The target is a DUF1036 domain-containing protein from Mycobacteriales.

Target sequence: MPWLAFHNNYGLPVSVAVMQVDSDACGGEYGGWATHGWWNLNPGESKTAIWTKYDAAYYYAKASNGAWWGDVNGPRVYVNPYYRFDSCLLIGTSTWDVVKMRRVGVGSFLFNTHTVNLNP

Starting antibody Fv, numbered sequentially along each chain: VH: QVQLVQSGAEVKKPGASVKVSCKASGYTFTSHDIHWVRQAPGQGLEWMGRIDPDGGVTKYAPRLQDRVTMTRDTSTSTVYMELSSLRSEDTAVYYCARAFHAGLGYWGQGTTVTVSS VL: DVVMTQSPLSLPVTLGQPASISCKSSQSLVLGFDHSILNWFQQRPGQSPRRLIYWASRRVSGVPDRFSGSGSGTDFTLKISRVEAEDVGVYYCMQNLDHPFTFGQGTRLEIK

Here is the predicted structure of the unmutated complex.
């Protein structure tokens, strides 16, 4: 059962948002995906973010200097730029920012943690 | 029933400021953003900005951000749009609108602002 | 800024005939995987705008079923299956995916 974790190799604090399948909390008109932020990581720090039984999740990360980790061709997702949030893909507000997330494979039926390294 | 009722028409001189009010009713005031949109005579619609009444956080169109201020008063369920340093091209009908399904679902009746010497 | 381009800008139509309005965005309006954040508004003479369609194709409650929206990504269409006299006005598309929100130029529908 895989956990998704993040490790900050950048040298400035990095904040991470994730998106995962969650048909229980975010089913129907809410799009089937839950969104969560923020995991704040100091340089060199690792944090475990989410557990998922599915083989993939999505993430976005940012630093205060404008650096970001995501995918220019990835899905657009609303994030709360000011506060911690737990929401659904199709529950957006005009007060939130749109970011482009990167797909990460976490493997099905593994009992290990998959760690994404946030590199320069 | 959701209603947005705006203040009355204004006539201003260039260089002055105008403050238009929008009183909301029929829903929980702090649960939805209020947007402002204007329409010059014979022209299309221009989005000016929005305010989240639950904390007063604003976002303005870049063209206007130096001149526009949006505020709210939760005790009266009212939002305000103030536009400063008025020019003749600011002559327009100004609308408030409430967000719904990430769009502008409910609109006020409009407030005509005329800027003339 | 996302540029919204409508065509035609003027649309004279005979009563009872269909009408079709195109809207194109300079960038994809897709949120997540398959939802396009595109609205259609009607503005009758002397009135505030009224929303007809949201998420490209979802009709607002109370809007007659002769109005339909279609399209995804960057190309969108509003159709009126049979134009009635009350349909006279200006129609706008609007994107509300990213700030600043932007409108098309408007399409003025008139009865011949």
């Amino acid at each position: 059962m895989p956990w998704l974790a993040f490790h900050n190799n950048y040298g400035l604090p990095v904040s991470v948002a994730v998106m995962q399948v969650d048909s229980d909390a975010c089913g129907g008109e809410y799009g089937g995906w839950a969104t969560h932020g923020w995991w704040n990581l100091n340089p060199g720090e690792s944090k475990t973010a989410i557990w998922t039984k599915y083989d993939a999740a999505y993430y976005y990360a940012k630093a205060s200097n404008g650096a970001w980790w995501g995918d220019v061709n990835g899905p657009r997702v609303y994030v709360n730029p000011y506060y911690r949030f737990d929401s659904c893909l199709l529950i957006g507000t005009s007060t939130w920012d749109v970011v482009k997330m990167r797909r990460v494979g976490v493997g099905s039926f593994l009992f290990n943690t998959h760690t994404v390294n946030l590199n320069p | 029933q959701v209603q947005l009722v705006q203040s009355g028409a204004e006539v201003k001189k260039p260089g002055a400021s105008v403050k238009v009010s929008c009183k909301a009713s029929g829903y929980t005031f702090t649960s939805h953003d209020i947007h402002w949109v204007r329409q010059a005579p014979g022209q299309g619609l221009e989005w000016m900005g929005r305010i989240d009444p639950d904390g007063g956080v604003t976002k303005y169109a870049p063209r206007l951000q130096d001149r526009v201020t949006m505020t709210r008063d939760t005790s009266t369920s009212t939002v305000y749009m103030e536009l400063s340093s008025l020019r003749s091209e600011d002559t327009a009908v100004y609308y408030c609108a409430r967000a719904f399904h990430a769009g502008l679902g409910y609109w006020g009746q409009g407030t005509t602002v005329t800027v003339s010497s | 800024d996302v540029v919204m381009t409508q065509s035609p800008l003027s649309l004279p139509v005979t009563l009872g005939q269909p009408a079709s309005i195109s809207c194109k965005s300079s960038q994809s309006l897709v949120l997540g995987f398959d939802h396009s954040i595109l609205n259609w508004f009607q503005q009758r003479p002397g009135q505030s705008p009224r929303r007809l369609i949201y998420w490209a194709s979802r009709r607002v409650s109370g809007v007659p079923d002769r109005f339909s929206g279609s399209g995804s990504g960057t190309d969108f269409t509003l159709k009126i299956s049979r134009v009635e006299a009350e349909d006279v006005g200006v129609y706008y598309c609007m994107q509300n995916l990213d700030h600043p929100f932007t409108f098309g130029q408007g399409t003025r529908l008139e009865i011949k």

All structures and binding outcomes here are predictions from modeled complexes, not measurements.

## Mutant 1

Heavy-chain D52 grazes target T95, while heavy-chain D54 has no stable partner. What do the edits D52E and D54R do?

Predicted affinity increases, and this mutant replaces the start as the template for further edits. E52 now brushes target Y83, and R54 makes no lasting contact. Such sparse contacts do not explain the gain.

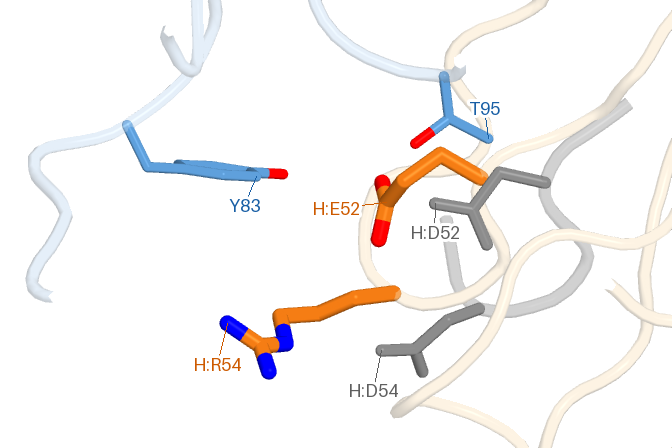
Heavy-chain D52E and D54R, with old side chains gray, new ones orange, and target Y83 and T95 blue. Dashes in these pictures mark polar contacts in a single prediction; the text follows the consensus of the predictions, so the two can differ.

## Mutant 2

Heavy-chain G55 lightly touches target Y83, and heavy-chain H101 hydrogen-bonds to target E29. How do G55D and H101R fare?

The mutant scores below the template. D55 has no stable partner, and R101 only grazes E29 despite their opposite charges. Light-chain S28 also loses a hydrogen bond to target R76, and light-chain W55 its packing against E29, which may contribute.

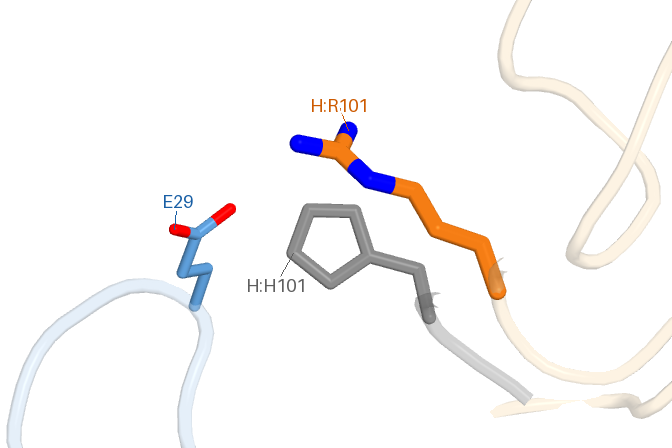
Heavy-chain H101R with target E29.

## Mutant 3

Heavy-chain A102 skims target Y78, G92 and T93. What if A102T accompanies heavy-chain H101V, which removes the bond to target E29?

Predicted affinity is about unchanged, so the template stays. V101 brushes target L90, and T102 has no steady partner. Light-chain H99 gains packing against target S94, perhaps offsetting the bonds light-chain S28 loses to target R76. The histidine's bond to E29 appears dispensable.

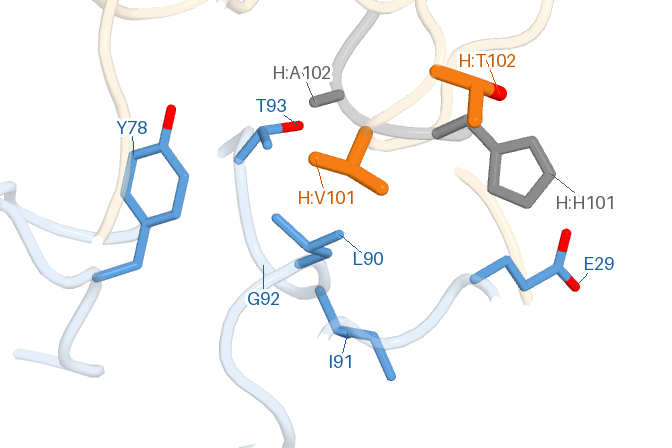
Heavy-chain H101V and A102T with target E29, Y78 and L90 through T93.

## Mutant 4

Light-chain V30 makes a backbone hydrogen bond to target R76, and light-chain L31 rests against target R76 and Y78. What follows from V30Q and L31A?

The predicted loss is large, and the complex cannot be modeled reliably. Alanine probably gives up leucine's packing, though the glutamine may also matter.

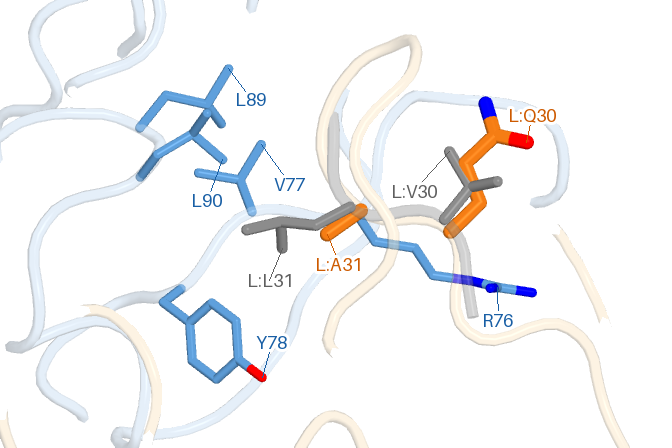
Light-chain V30Q and L31A with target R76, V77, Y78, L89 and L90.

## Mutant 5

Light-chain F33 nestles among target M19, W33, Y58 and P75, while light-chain L97 lies against target R76. What happens with F33V and L97V?

Predicted affinity decreases sharply, leaving no dependable binding orientation. Valine is still hydrophobic, but may be too short to fill these spaces.

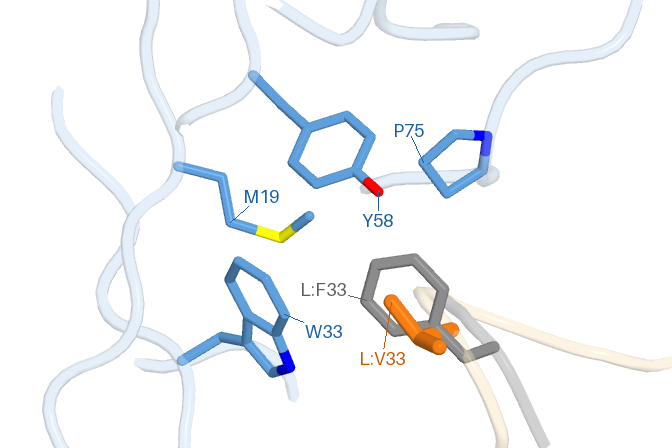
Light-chain F33V with target M19, W33, Y58 and P75.

## Mutant 6

Heavy-chain D33 touches and hydrogen-bonds to target T95, and light-chain G32 bonds backbone to backbone with target R76. How does the antibody respond to D33T and G32M?

It is a far poorer predicted binder, with uncertain placement. Methionine may crowd glycine's close approach to the target strand, and threonine may not reproduce aspartate's bond.

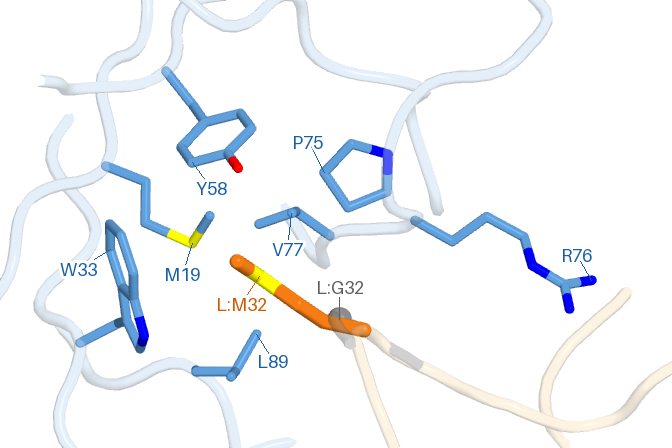
Light-chain G32M with target residues including P75, R76 and V77.

## Mutant 7

Light-chain L31 and L97 both lean on target R76. What comes of L31F with L97R?

The mutant underperforms badly in silico and yields no trustworthy complex. The new arginine could repel R76, or the rigid phenyl ring could fit poorly.

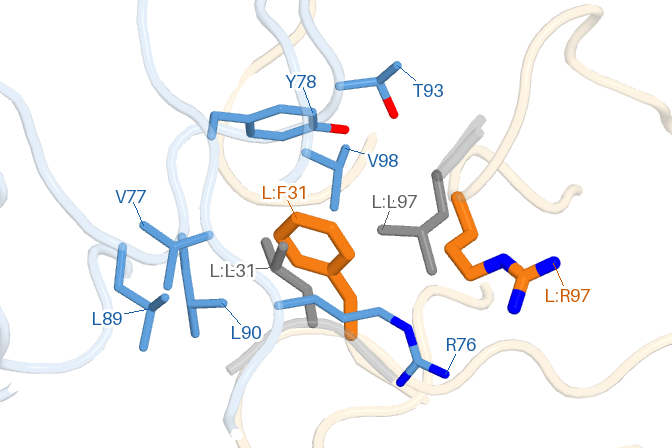
Light-chain L31F and L97R with target residues including R76, Y78 and V98.

## Mutant 8

Light-chain G32 meets target R76 through its backbone, and light-chain L97 through packing. What do G32W and L97W bring?

They bring a large predicted loss and an unresolved interface. Tryptophan can stack against arginine, but there may be no room for it here.

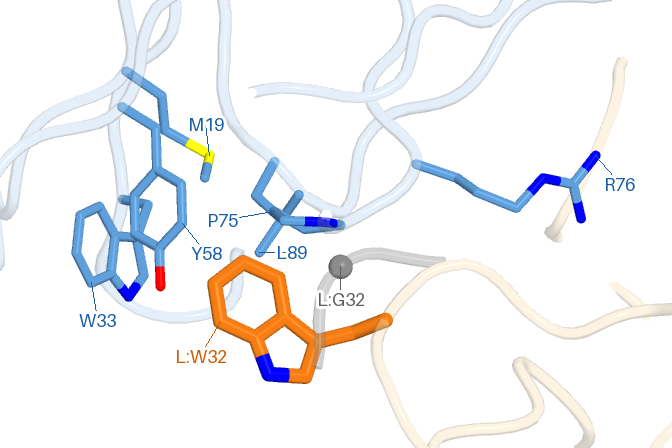
Light-chain G32W with target M19, W33, Y58, P75, R76 and L89.

## Mutant 9

Heavy-chain R50 hydrogen-bonds to target Y82 and the backbone of target T95, against which it also rests. What if R50S joins light-chain F33V, at the hydrophobic patch around target W33?

Predicted affinity decreases. S50 only skims target S94 and T95, and V33 keeps only W33 from its patch. Heavy-chain D33 trades packing against T95 for a bond to the S94 backbone, while heavy-chain K59 settles against T95. Both shortened side chains probably lack reach. Since F33V still permits a modeled complex here, light-chain L97V likely contributes to the larger loss in mutant 5.

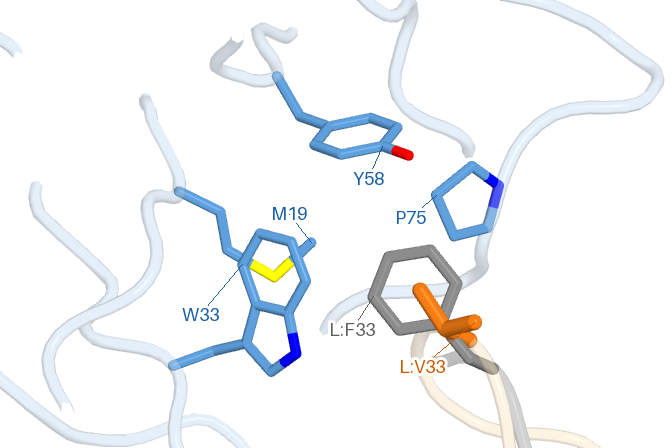
Light-chain F33V with target M19, W33, Y58 and P75.

## Mutant 10

Light-chain L31 contacts target R76 and Y78, and light-chain F33 covers the hydrophobic patch. What is the effect of moving the aromatic ring with L31F and F33I?

The mutant scores far below the template and has no reliable placement. Both positions remain hydrophobic, which suggests that shape matters too.

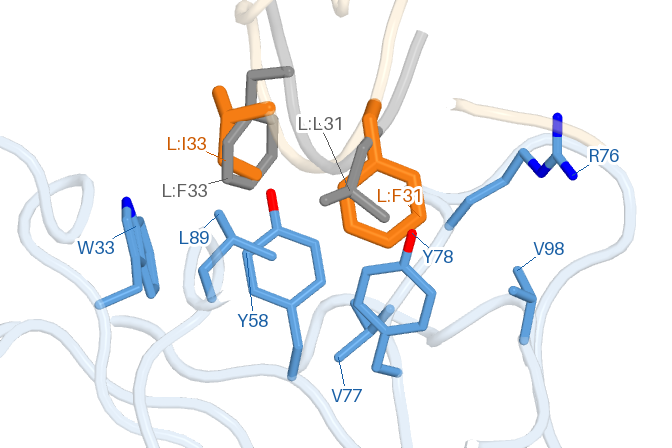
Light-chain L31F and F33I with target residues including W33, Y58, R76 and Y78.

## Mutant 11

Heavy-chain A99 has no lasting target contact, whereas light-chain G32 bonds to target R76. How do A99D and G32V turn out?

Predicted affinity decreases steeply, and the binding geometry is uncertain. Branched valine may obstruct the backbone pairing, although aspartate could instead disturb the heavy-chain loop.

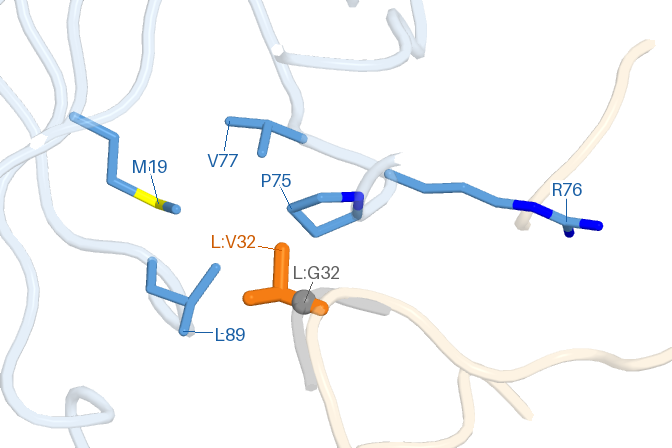
Light-chain G32V with target M19, P75, R76, V77 and L89.

## Mutant 12

Light-chain I37 grazes target Y78, and light-chain F101 sits against target S94. What happens when I37F and F101W enlarge both?

The result is a much poorer predicted binder with no credible docked structure. Either larger side chain might overcrowd the interface.

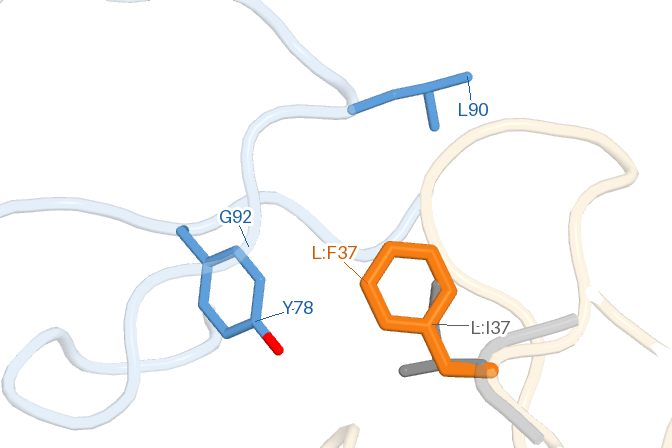
Light-chain I37F with target Y78, L90 and G92.

## Mutant 13

What about light-chain G32Y and I37M, replacing the glycine bonded to target R76 and the isoleucine beside target Y78?

This pair underperforms severely in silico, with no settled orientation. Every replacement of G32 accompanies a large predicted loss, suggesting a need for glycine, although none is tested alone.

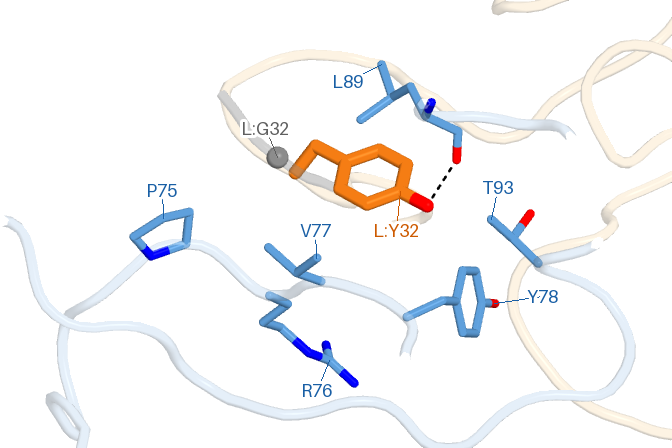
Light-chain G32Y with target residues including P75 through Y78.

## Mutant 14

Heavy-chain A102 skims target Y78, G92 and T93, and light-chain H99 hydrogen-bonds to the backbone of target S94. Where do A102P and H99F lead?

The mutant scores about level with the template, which stays. F99 rests against S94, P102 has no stable partner, and heavy-chain R50 loses its hold on target T95. Aromatic packing may make up for the lost bonds.

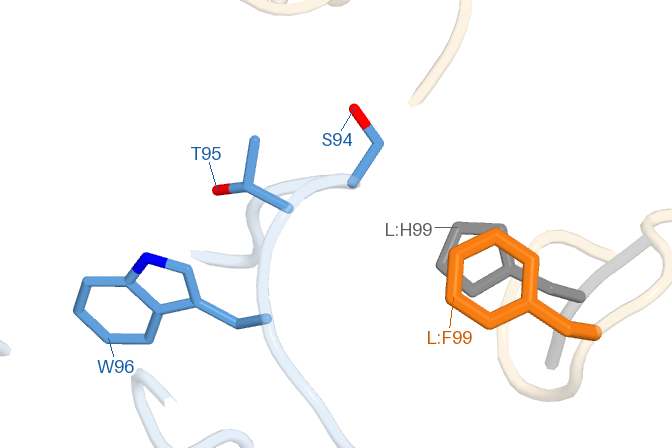
Light-chain H99F with target S94, T95 and W96.

## Mutant 15

Heavy-chain V57 lies against target Y82, while heavy-chain F100 makes no steady contact. What results from V57M and F100D?

The mutant outperforms the template in silico and takes its place. M57 still meets Y82, D100 has no stable partner, and light-chain S28 loses its bonds to target R76. Flexible methionine may suit the tyrosine ring better, but the contacts do not establish a cause.

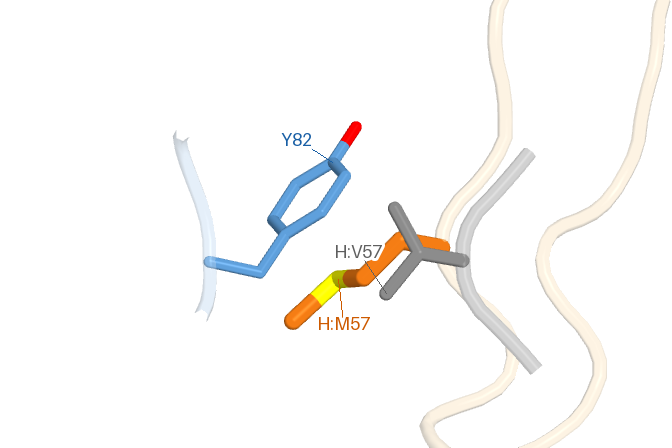
Heavy-chain V57M with target Y82.

## Mutant 16

In this template, heavy-chain R54 lies against target Y83, and light-chain V30 keeps its backbone bond to target R76. How do R54N and V30Y compare?

They score far below it. N54 loses Y83, while Y30 preserves the backbone bond. Lost arginine packing or tyrosine's bulk could be responsible.

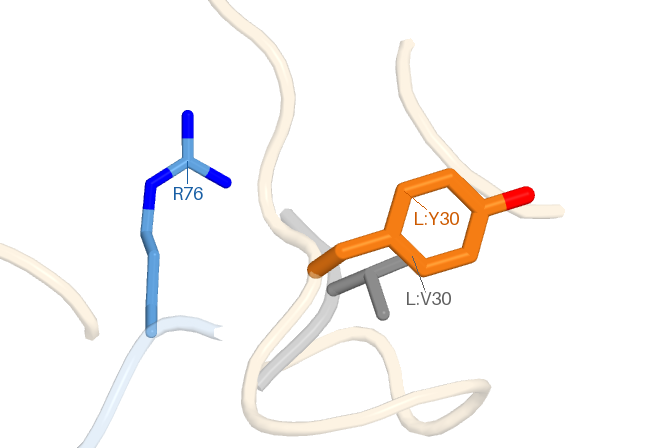
Light-chain V30Y with target R76.

## Mutant 17

Heavy-chain A102 now has no steady partner, and light-chain W55 rests against target E29 and L90. What do A102H and W55R change?

They give a predicted gain, and both enter the template. R55 keeps the L90 contact and forms a salt bridge with E29, while H102 brushes target T93. Arginine plausibly suits this spot by combining a nonpolar stem with a positive tip, though neither edit is isolated.

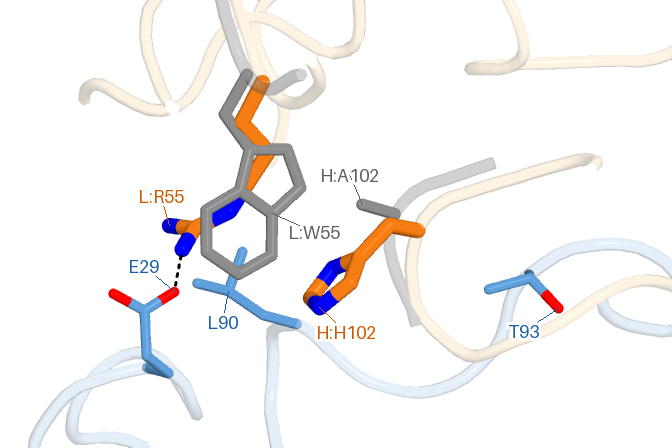
Light-chain W55R and heavy-chain A102H with target E29, L90 and T93.

## What the predictions favor

Mutant 17 ranks highest and is a far better predicted binder than the start, with a confidently modeled interface. It carries heavy-chain D52E, D54R, V57M, F100D and A102H, plus light-chain W55R.

Final sequence: VH: QVQLVQSGAEVKKPGASVKVSCKASGYTFTSHDIHWVRQAPGQGLEWMGRIEPRGGMTKYAPRLQDRVTMTRDTSTSTVYMELSSLRSEDTAVYYCARADHHGLGYWGQGTTVTVSS VL: DVVMTQSPLSLPVTLGQPASISCKSSQSLVLGFDHSILNWFQQRPGQSPRRLIYRASRRVSGVPDRFSGSGSGTDFTLKISRVEAEDVGVYYCMQNLDHPFTFGQGTRLEIK

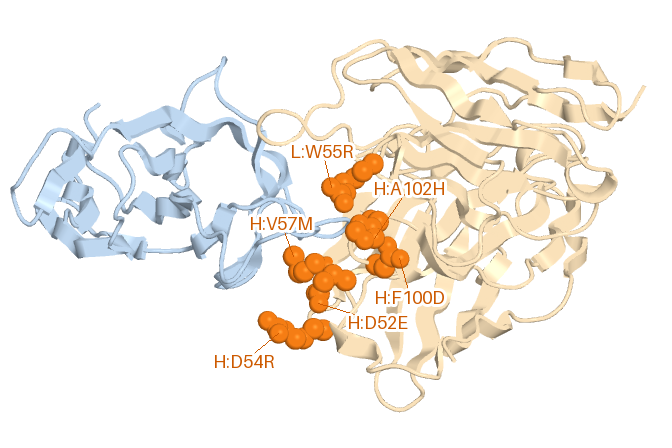
The final complex, with the target pale blue, the binder pale orange and side chains that differ from the start as orange spheres.

Because the edits come in pairs, preferences at single positions are inferences. Along the target strand bearing R76 and Y78, the predictions favor leucines at light-chain 31 and 97 and glycine at light-chain 32 for backbone pairing. Light-chain F33 supplies an aromatic ring for target M19, W33, Y58 and P75.

At the target's loops, they favor hydrogen bonds from heavy-chain D33 and R50 to S94 and T95. Long side chains at heavy-chain 52, 54 and 57 reach target T95, Y83 and Y82, respectively. Positive charges at light-chain 55 and heavy-chain 59 pair with target E29 and D97.

Heavy-chain 101 and 102 and light-chain 99 tolerate some variation. The predictions argue against resizing light-chain 30 through 33 or 97, adding bulk at light-chain 37 and 101 together, or shortening heavy-chain R50 and R54.